Target, an arsenate reductase-like protein from Leadbetterella byssophila: MDTVKIYGIPNCDTVKKAITYLKDNQVPYIFHNFKTDGISPEKLKEWFETFGFNKVVNKSSSTYRALEDKSLVETPESAIKILQATPSMIKRPILENGNNKRIGFKKEEYDELFLK

Starting design, a 74-residue minibinder: SSEAAKKVIYELFNLLVSDEDEDFLLEFEEEDYSDMMDDLKDEGVPEEDRKEAKAILRKLVEKRKRIVAERKKQ

Structure prediction before any mutation:
Amino acid sequence: MDTVKIYGIPNCDTVKKAITYLKDNQVPYIFHNFKTDGISPEKLKEWFETFGFNKVVNKSSSTYRALEDKSLVETPESAIKILQATPSMIKRPILENGNNKRIGFKKEEYDELFLK
Amino acid sequence: SSEAAKKVIYELFNLLVSDEDEDFLLEFEEEDYSDMMDDLKDEGVPEEDRKEAKAILRKLVEKRKRIVAERKKQ
Repeated sequence: MDTVKIYGIPNCDTVKKAITYLKDNQVPYIFHNFKTDGISPEKLKEWFETFGFNKVVNKSSSTYRALEDKSLVETPESAIKILQATPSMIKRPILENGNNKRIGFKKEEYDELFLK
Repeated sequence: SSEAAKKVIYELFNLLVSDEDEDFLLEFEEEDYSDMMDDLKDEGVPEEDRKEAKAILRKLVEKRKRIVAERKKQ
């Protein structure tokens, strides 16, 4: 049985909402903190393929909006090092339950995974 | 404080009204506001200032969405 993995930044309210959902529904999980644990290029590439590159790059982040040259995050190849250095540009949380993956937190999407 | 909230609103509003983001604005959702506020939380902005900024930003974005949508209906 695969343990649920949830990725994000622990101070974020959206990440906290997702964690609260998992606790309220008695779902065991492992938290991956982007800032202290980093994130591998392989995992980022997997998410680009799973969710779409433009979904993973958080265009709503102030860090993205402050970039003078946004072409640096228009391709997967150019974006990986920027996302690793600036994890706030990664859409969060990301949840993995085996092959089932979700990006962001929407209760309805988590209900699809965890309600019986 | 009010000054911190005004700085946030000014910065985010200018980014959101750029020509490059017009179609992105039409798809702006509640989760996008939460993501912006989480960035501010990570920078140390107090909760009271974040709530004020979120409320004002939501109003500005919704107003801008209506203007953009009306222009595209022509």

The site on the target spans helical residues Asp13, Thr14, Lys16, Lys17, Lys55, Ser62, Tyr64, Arg65 and Lys70, and loop residues Asn11, Cys12, Asn58 to Ser61, Lys91, Arg92, Gly104 and Lys106. Every structure and verdict here comes from computation, not from measurement. Each step makes replacements in the incumbent, the best binder so far. The first incumbent is the starting design, which has no reliably predicted placement on the target.

## Step 1: Helices 2 and 3

Phe24→His + Asp35→Ser + Asp38→Arg ranks lower than the start and is dropped. Neither design docks convincingly, so there are no contacts to compare. Losing two acids and adding an arginine may be a poor match for a lysine-rich site.

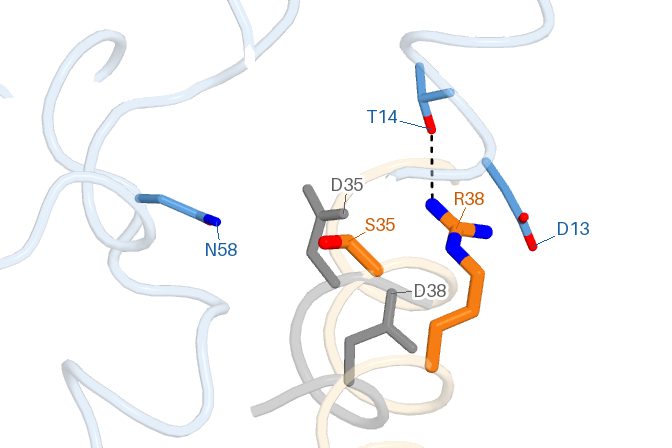
Asp38→Arg and Asp35→Ser near target Asp13, Thr14 and Asn58, with the old binder laid onto the new pose (old side chains gray, new ones orange, target residues blue). Only one of the repeated predictions is pictured each time, with dashes for its possible hydrogen bonds; some don't hold up in repeat predictions, and the text doesn't count them.

## Step 2: Position 31

Glu31→Asp leaves the ranking essentially unchanged and is not kept. This helix 3 side chain becomes shorter but stays negative, and the binder's placement remains uncertain.

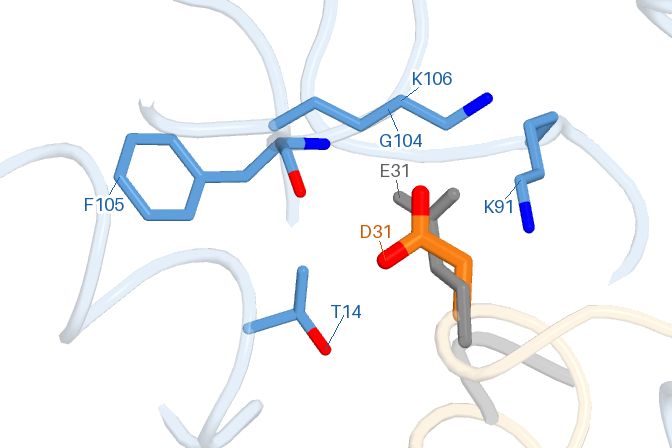
Glu31→Asp with target Thr14, Lys91 and Phe105.

## Step 3: Position 24

With Phe24→Trp, the design ranks about level with the start, which remains the incumbent. A larger aromatic ring in helix 2 does not settle the binder into a defined pose.

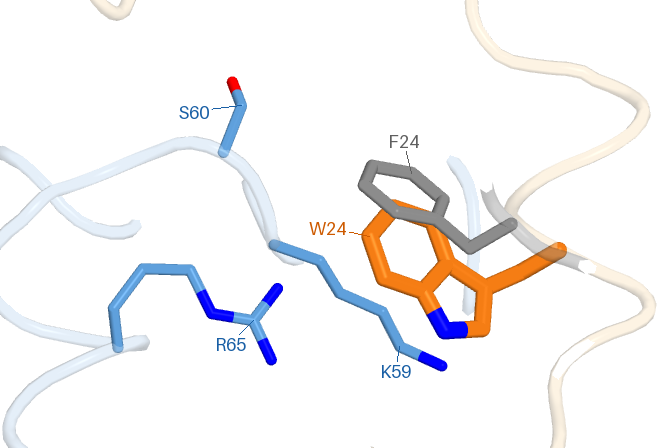
Phe24→Trp with target Lys59, Ser60 and Arg65.

## Step 4: Position 31

Glu31→Gln is predicted to bind better and becomes the incumbent. A credible pose now appears, with Gln31 resting against the target's Thr14 and hydrogen bonding to the backbone of its Arg92 and Phe105. Glutamine is about the size of glutamate, but its neutral amide can donate hydrogen bonds. That probably suits exposed backbone better than either acid tried here.

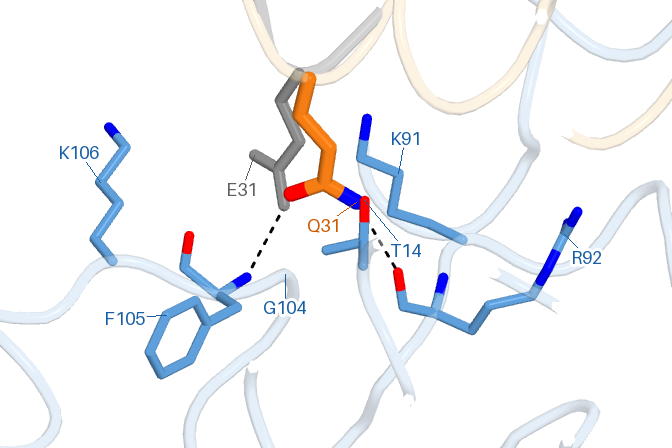
Glu31→Gln with target Thr14, Arg92 and Phe105.

## Step 5: Positions 31 and 34

Gln31→Trp + Ser34→Asp underperforms in silico and is set aside. In the incumbent, Gln31 makes its backbone hydrogen bonds while Ser34, one turn along helix 3, grazes the target's Thr14. The variant has no dependable pose, and the two replacements cannot be judged separately.

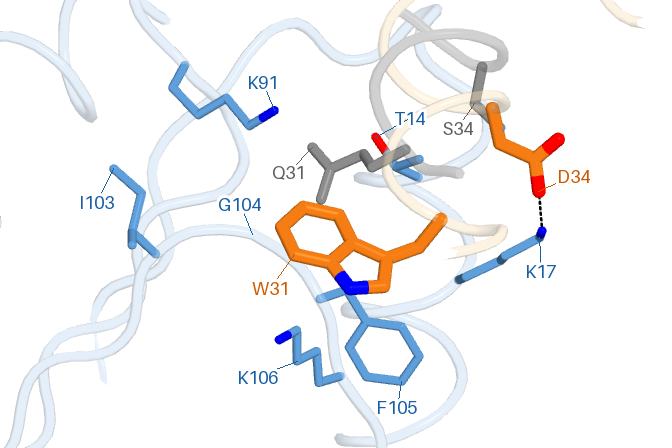
Gln31→Trp and Ser34→Asp with target Thr14, Lys17 and Lys91.

## Step 6: Positions 24 and 38

Phe24→Met + Asp38→Gly is expected to be a weaker binder and is rejected. Phe24 lies against the target's Lys59. Asp38 meets the target's Cys12 and hydrogen bonds to the backbone of its Asp13, despite their like charges. After the replacements the pose is uncertain. Glycine offers no side chain and tends to destabilize helices, though losing the ring at 24 could also matter.

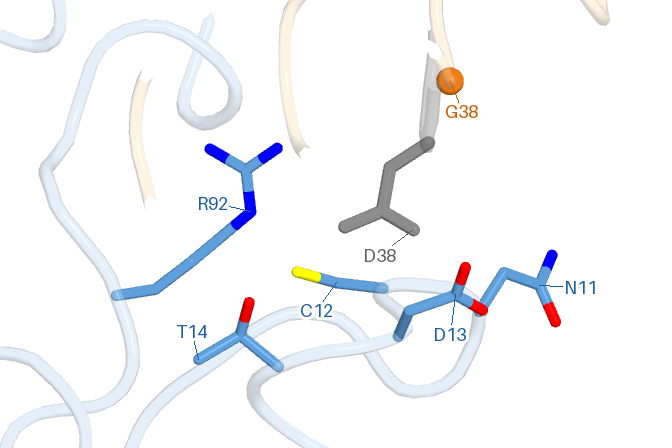
Asp38→Gly with target Cys12, Asp13 and Thr14.

## Step 7: Position 6

Lys6→Leu is computed to be unfavorable, so the lysine stays. This helix 1 residue has no consistent contact with the target, yet the variant loses its defined placement. The contacts do not explain why.

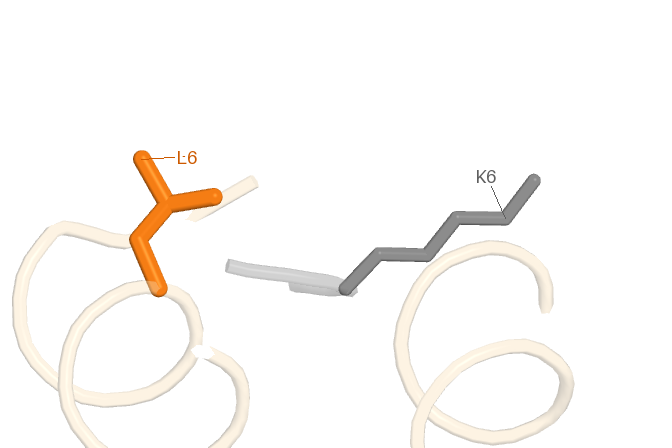
Lys6→Leu, with the variant laid onto the earlier design's pose and no target residue near enough to draw.

## Step 8: Positions 12 and 35

Leu12→Asn + Asp35→Glu ranks far lower and is discarded. In the incumbent, Leu12 of helix 1 leans on the target's Arg65, and Asp35 forms a salt bridge with the target's Lys91. The variant cannot be placed reliably. Asparagine gives up hydrophobic surface and glutamate extends the charge further out, either of which might be responsible.

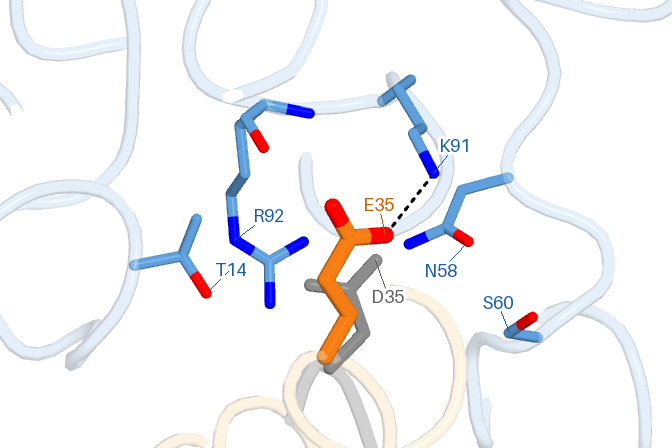
Asp35→Glu with target Asn58, Ser60, Lys91 and Arg92.

## Step 9: Positions 29 and 50

For Glu29→Ser + Arg50→Gln, the prediction is worse binding, and the incumbent stands. Glu29, in a binder loop, only brushes the target's Lys106, and Arg50 in helix 4 makes no lasting target contact. The pose becomes uncertain again. Removing an acid near a lysine may contribute, but such sparse contacts explain little.

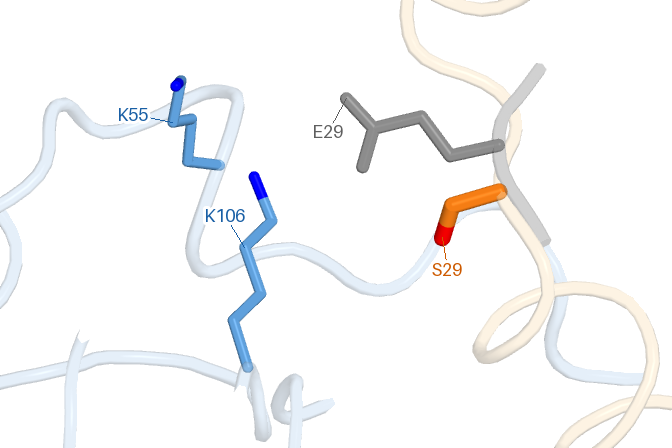
Glu29→Ser with target Lys55 and Lys106.

## Step 10: Positions 12, 15 and 28

Leu12→Ile + Leu15→Phe + Phe28→Met outperforms the incumbent in silico, and all three are carried forward. Ile12 keeps the contact with the target's Arg65. Where Leu15 only skims that arginine, Phe15 reaches from helix 1 to the target's Tyr64, Arg65 and Lys70. In the loop, Met28 gives up the faint touch of Phe28 on the target's Ser60.

Elsewhere, binder Phe24 gains contact with Ser60, and binder Asp39 gains a hydrogen bond to the target's Ser62 and a salt bridge with Arg65. An aromatic face suits tyrosine and long basic side chains, so Phe15 is a plausible contributor, although it is not tested alone.

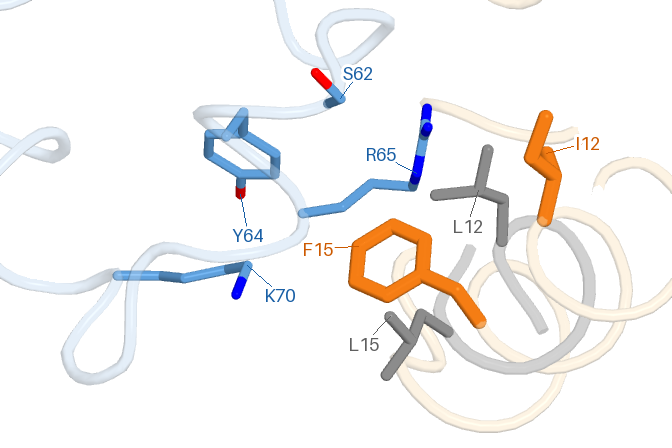
Leu15→Phe and Leu12→Ile with target Ser62, Tyr64, Arg65 and Lys70.

## Step 11: Positions 31 and 34

Gln31→Trp + Ser34→Asp, now made in the updated incumbent, is predicted to bind far worse and is dropped. Trp31 sits against the target's Lys91 and Gly104, without the glutamine's contact with Thr14 or its backbone hydrogen bonds to Arg92 and Phe105. Asp34 turns light contacts with the target's Thr14 and Lys17 into a salt bridge with Lys17. That gain apparently fails to offset the anchoring lost at 31.

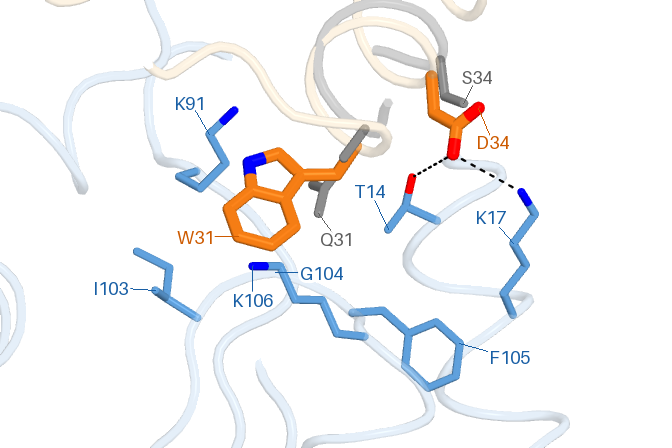
Gln31→Trp and Ser34→Asp with target Thr14, Lys17, Lys91 and Gly104.

## Step 12: Positions 25 and 34

Leu25→Val + Ser34→Asp ranks higher and takes over as the incumbent. Asp34 again pairs with the target's Lys17, this time with Gln31 retained. Position 25, in helix 2, has no steady hold on the target as either residue. Binder Asp21 gains packing and a hydrogen bond with the target's Tyr64, while Ile12 leaves the target's Arg65 and Phe15 leaves its Lys70. The new charge pair may help, but an indirect effect of Val25 cannot be excluded.

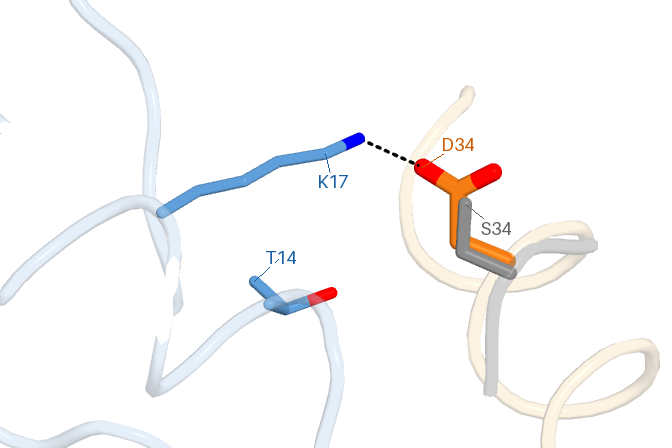
Ser34→Asp with target Thr14 and Lys17.

## Step 13: Positions 31 and 38

Gln31→Trp + Asp38→Met is expected to be a stronger binder, and both replacements are kept. Trp31 now nestles among the target's Thr14, Asn58, Lys91 and Arg92, preserving the backbone hydrogen bond to Arg92 but not that to Phe105. Met38 covers the target's Cys12 and Asp13 as Asp38 does, giving up a backbone hydrogen bond but removing the like charge beside Asp13.

The binder's acids also rearrange. Glu20 pairs with the target's Lys70, Glu29 switches from Lys106 to Lys91, Asp32 trades Lys91 for contact with Ser60, and Asp21 releases Lys59. This design differs from the step 11 variant only by Val25 and Met38, which suggests that tryptophan's fit depends on the surrounding sequence.

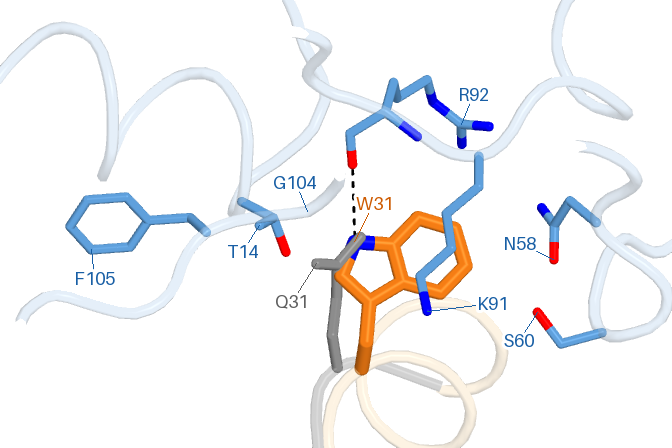
Gln31→Trp with target Thr14, Asn58, Lys91 and Arg92.

## Step 14: Positions 34 and 41

Asp34→Tyr + Lys41→Arg is computed to be strongly unfavorable and is not adopted. Asp34, by now only just reaching the target's Lys17, gives way to a tyrosine that hydrogen bonds to it. Further along helix 3, Arg41 keeps the lysine's salt bridge with the target's Asp13 and avoids its close approach to the target's Lys16. These local contacts look harmless, but the pose shifts and binder Glu29 loses the target's Lys91. The bulkier side chains may be displacing the helix.

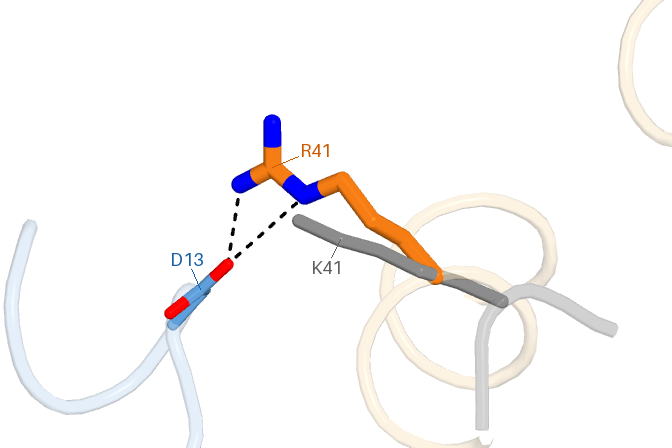
Lys41→Arg with target Asp13, the old binder laid onto the new pose.

## Step 15: Position 39

Asp39→Thr underperforms by a wide margin in silico, so the aspartate stays. Its salt bridge from helix 3 to the target's Arg65 is replaced by glancing contacts with Ser62 and Arg65. Binder Glu11 also loses its packing and salt bridge with Arg65, and Glu20 loses the target's Lys70.

Binder Ile12, Asp21 and Glu29 regain the target's Arg65, Lys59 and Lys106 respectively, which evidently does not compensate. This single replacement suggests that an acid at 39 helps organize the contacts around Arg65.

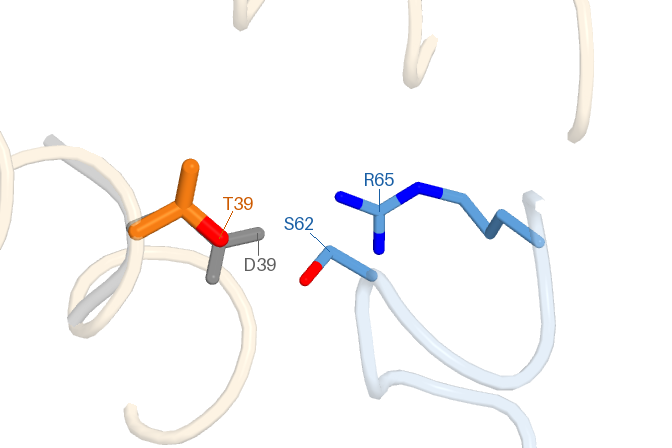
Asp39→Thr with target Ser62 and Arg65.

## Step 16: Positions 24 and 38

Phe24→Leu + Met38→Phe is expected to be a much weaker binder and is rejected. The incumbent holds Phe24 against the target's Lys59 and Ser60, and Met38 against its Cys12 and Asp13, whereas the variant has no trustworthy pose. Leucine may cover too little at 24, or a rigid ring may fit poorly where flexible methionine lies.

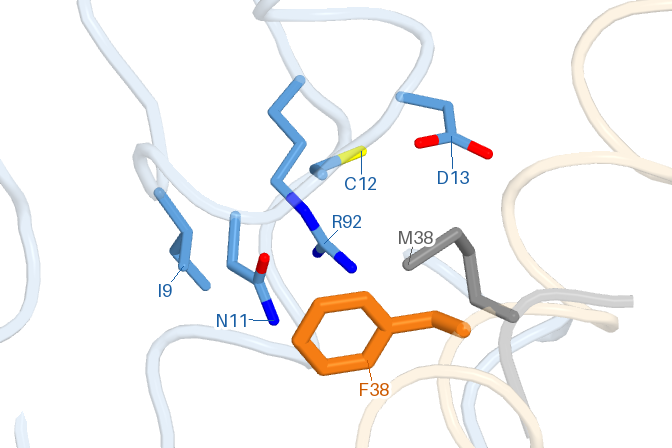
Met38→Phe with target Asn11, Cys12 and Asp13.

## Step 17: Positions 31 and 35

Trp31→Asp + Asp35→Ile ranks lower and is not carried forward. Asp31 forms a salt bridge with the target's Lys91, but the tryptophan's broad packing and backbone hydrogen bond disappear. Ile35 merely rests on the target's Ser60, whereas Asp35 hydrogen bonds to Asn58 and Ser60 and pairs with Arg92.

Among the binder's other acids, Asp21 gains the target's Lys59, Glu29 moves from Lys91 to Lys106, Asp32 hydrogen bonds to Ser60, and Glu20 loses Lys70. Reshuffled polar contacts seem unable to replace what Trp31 and Asp35 provide together.

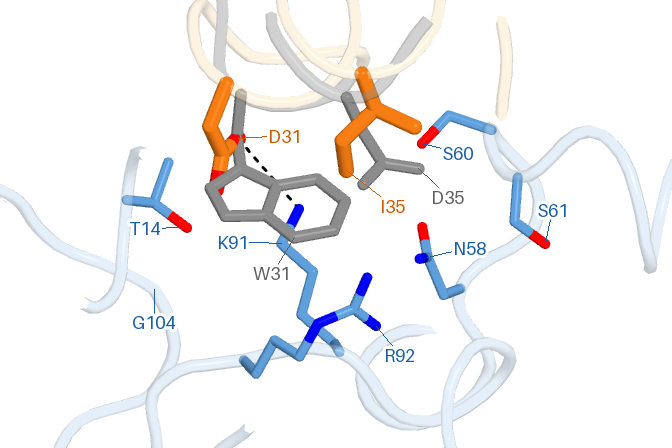
Trp31→Asp and Asp35→Ile with target Asn58, Ser60, Lys91 and Arg92.

## The resulting design

The best design is the one from step 13: SSEAAKKVIYEIFNFLVSDEDEDFVLEMEEWDYDDMMMDLKDEGVPEEDRKEAKAILRKLVEKRKRIVAERKKQ

It carries Leu12→Ile + Leu15→Phe + Leu25→Val + Phe28→Met + Glu31→Trp + Ser34→Asp + Asp38→Met. It ranks far above the start, with a confidently predicted interface.

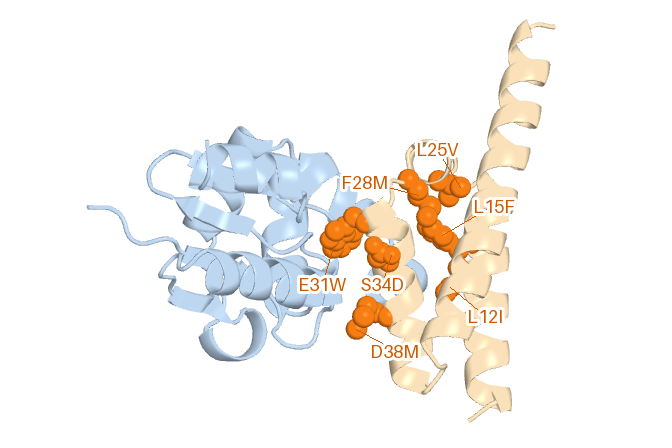
The whole final complex, with the target pale blue, the binder pale orange and side chains that differ from the start as orange spheres.

## What the predictions favor

Binder helix 3 carries most of the modelled interface. Position 31 favors a neutral hydrogen-bond donor for the target's Arg92 backbone: glutamine or, in a suitable background, tryptophan. The best design places Asp35 by the target's Asn58, Ser60 and Arg92, Met38 over its Cys12 and Asp13, and Lys41 opposite its Asp13. An acid at 39, facing the target's Arg65, has direct support from a single replacement.

Around this helix, the predictions favor aromatic packing and acids that meet basic residues. Binder Phe15 and Glu11 engage Arg65, Phe24 covers Lys59 and Ser60, Glu20 and Asp21 pair with Lys70, and Glu29 pairs with Lys91.

They argue against an acid at 31, threonine at 39 and leucine at 6. Less certainly, since these changes come in combinations, they disfavor asparagine at 12, losing the phenylalanine at 24, replacing Asp35, putting arginine, glycine or phenylalanine at 38, and enlarging 34 and 41 together.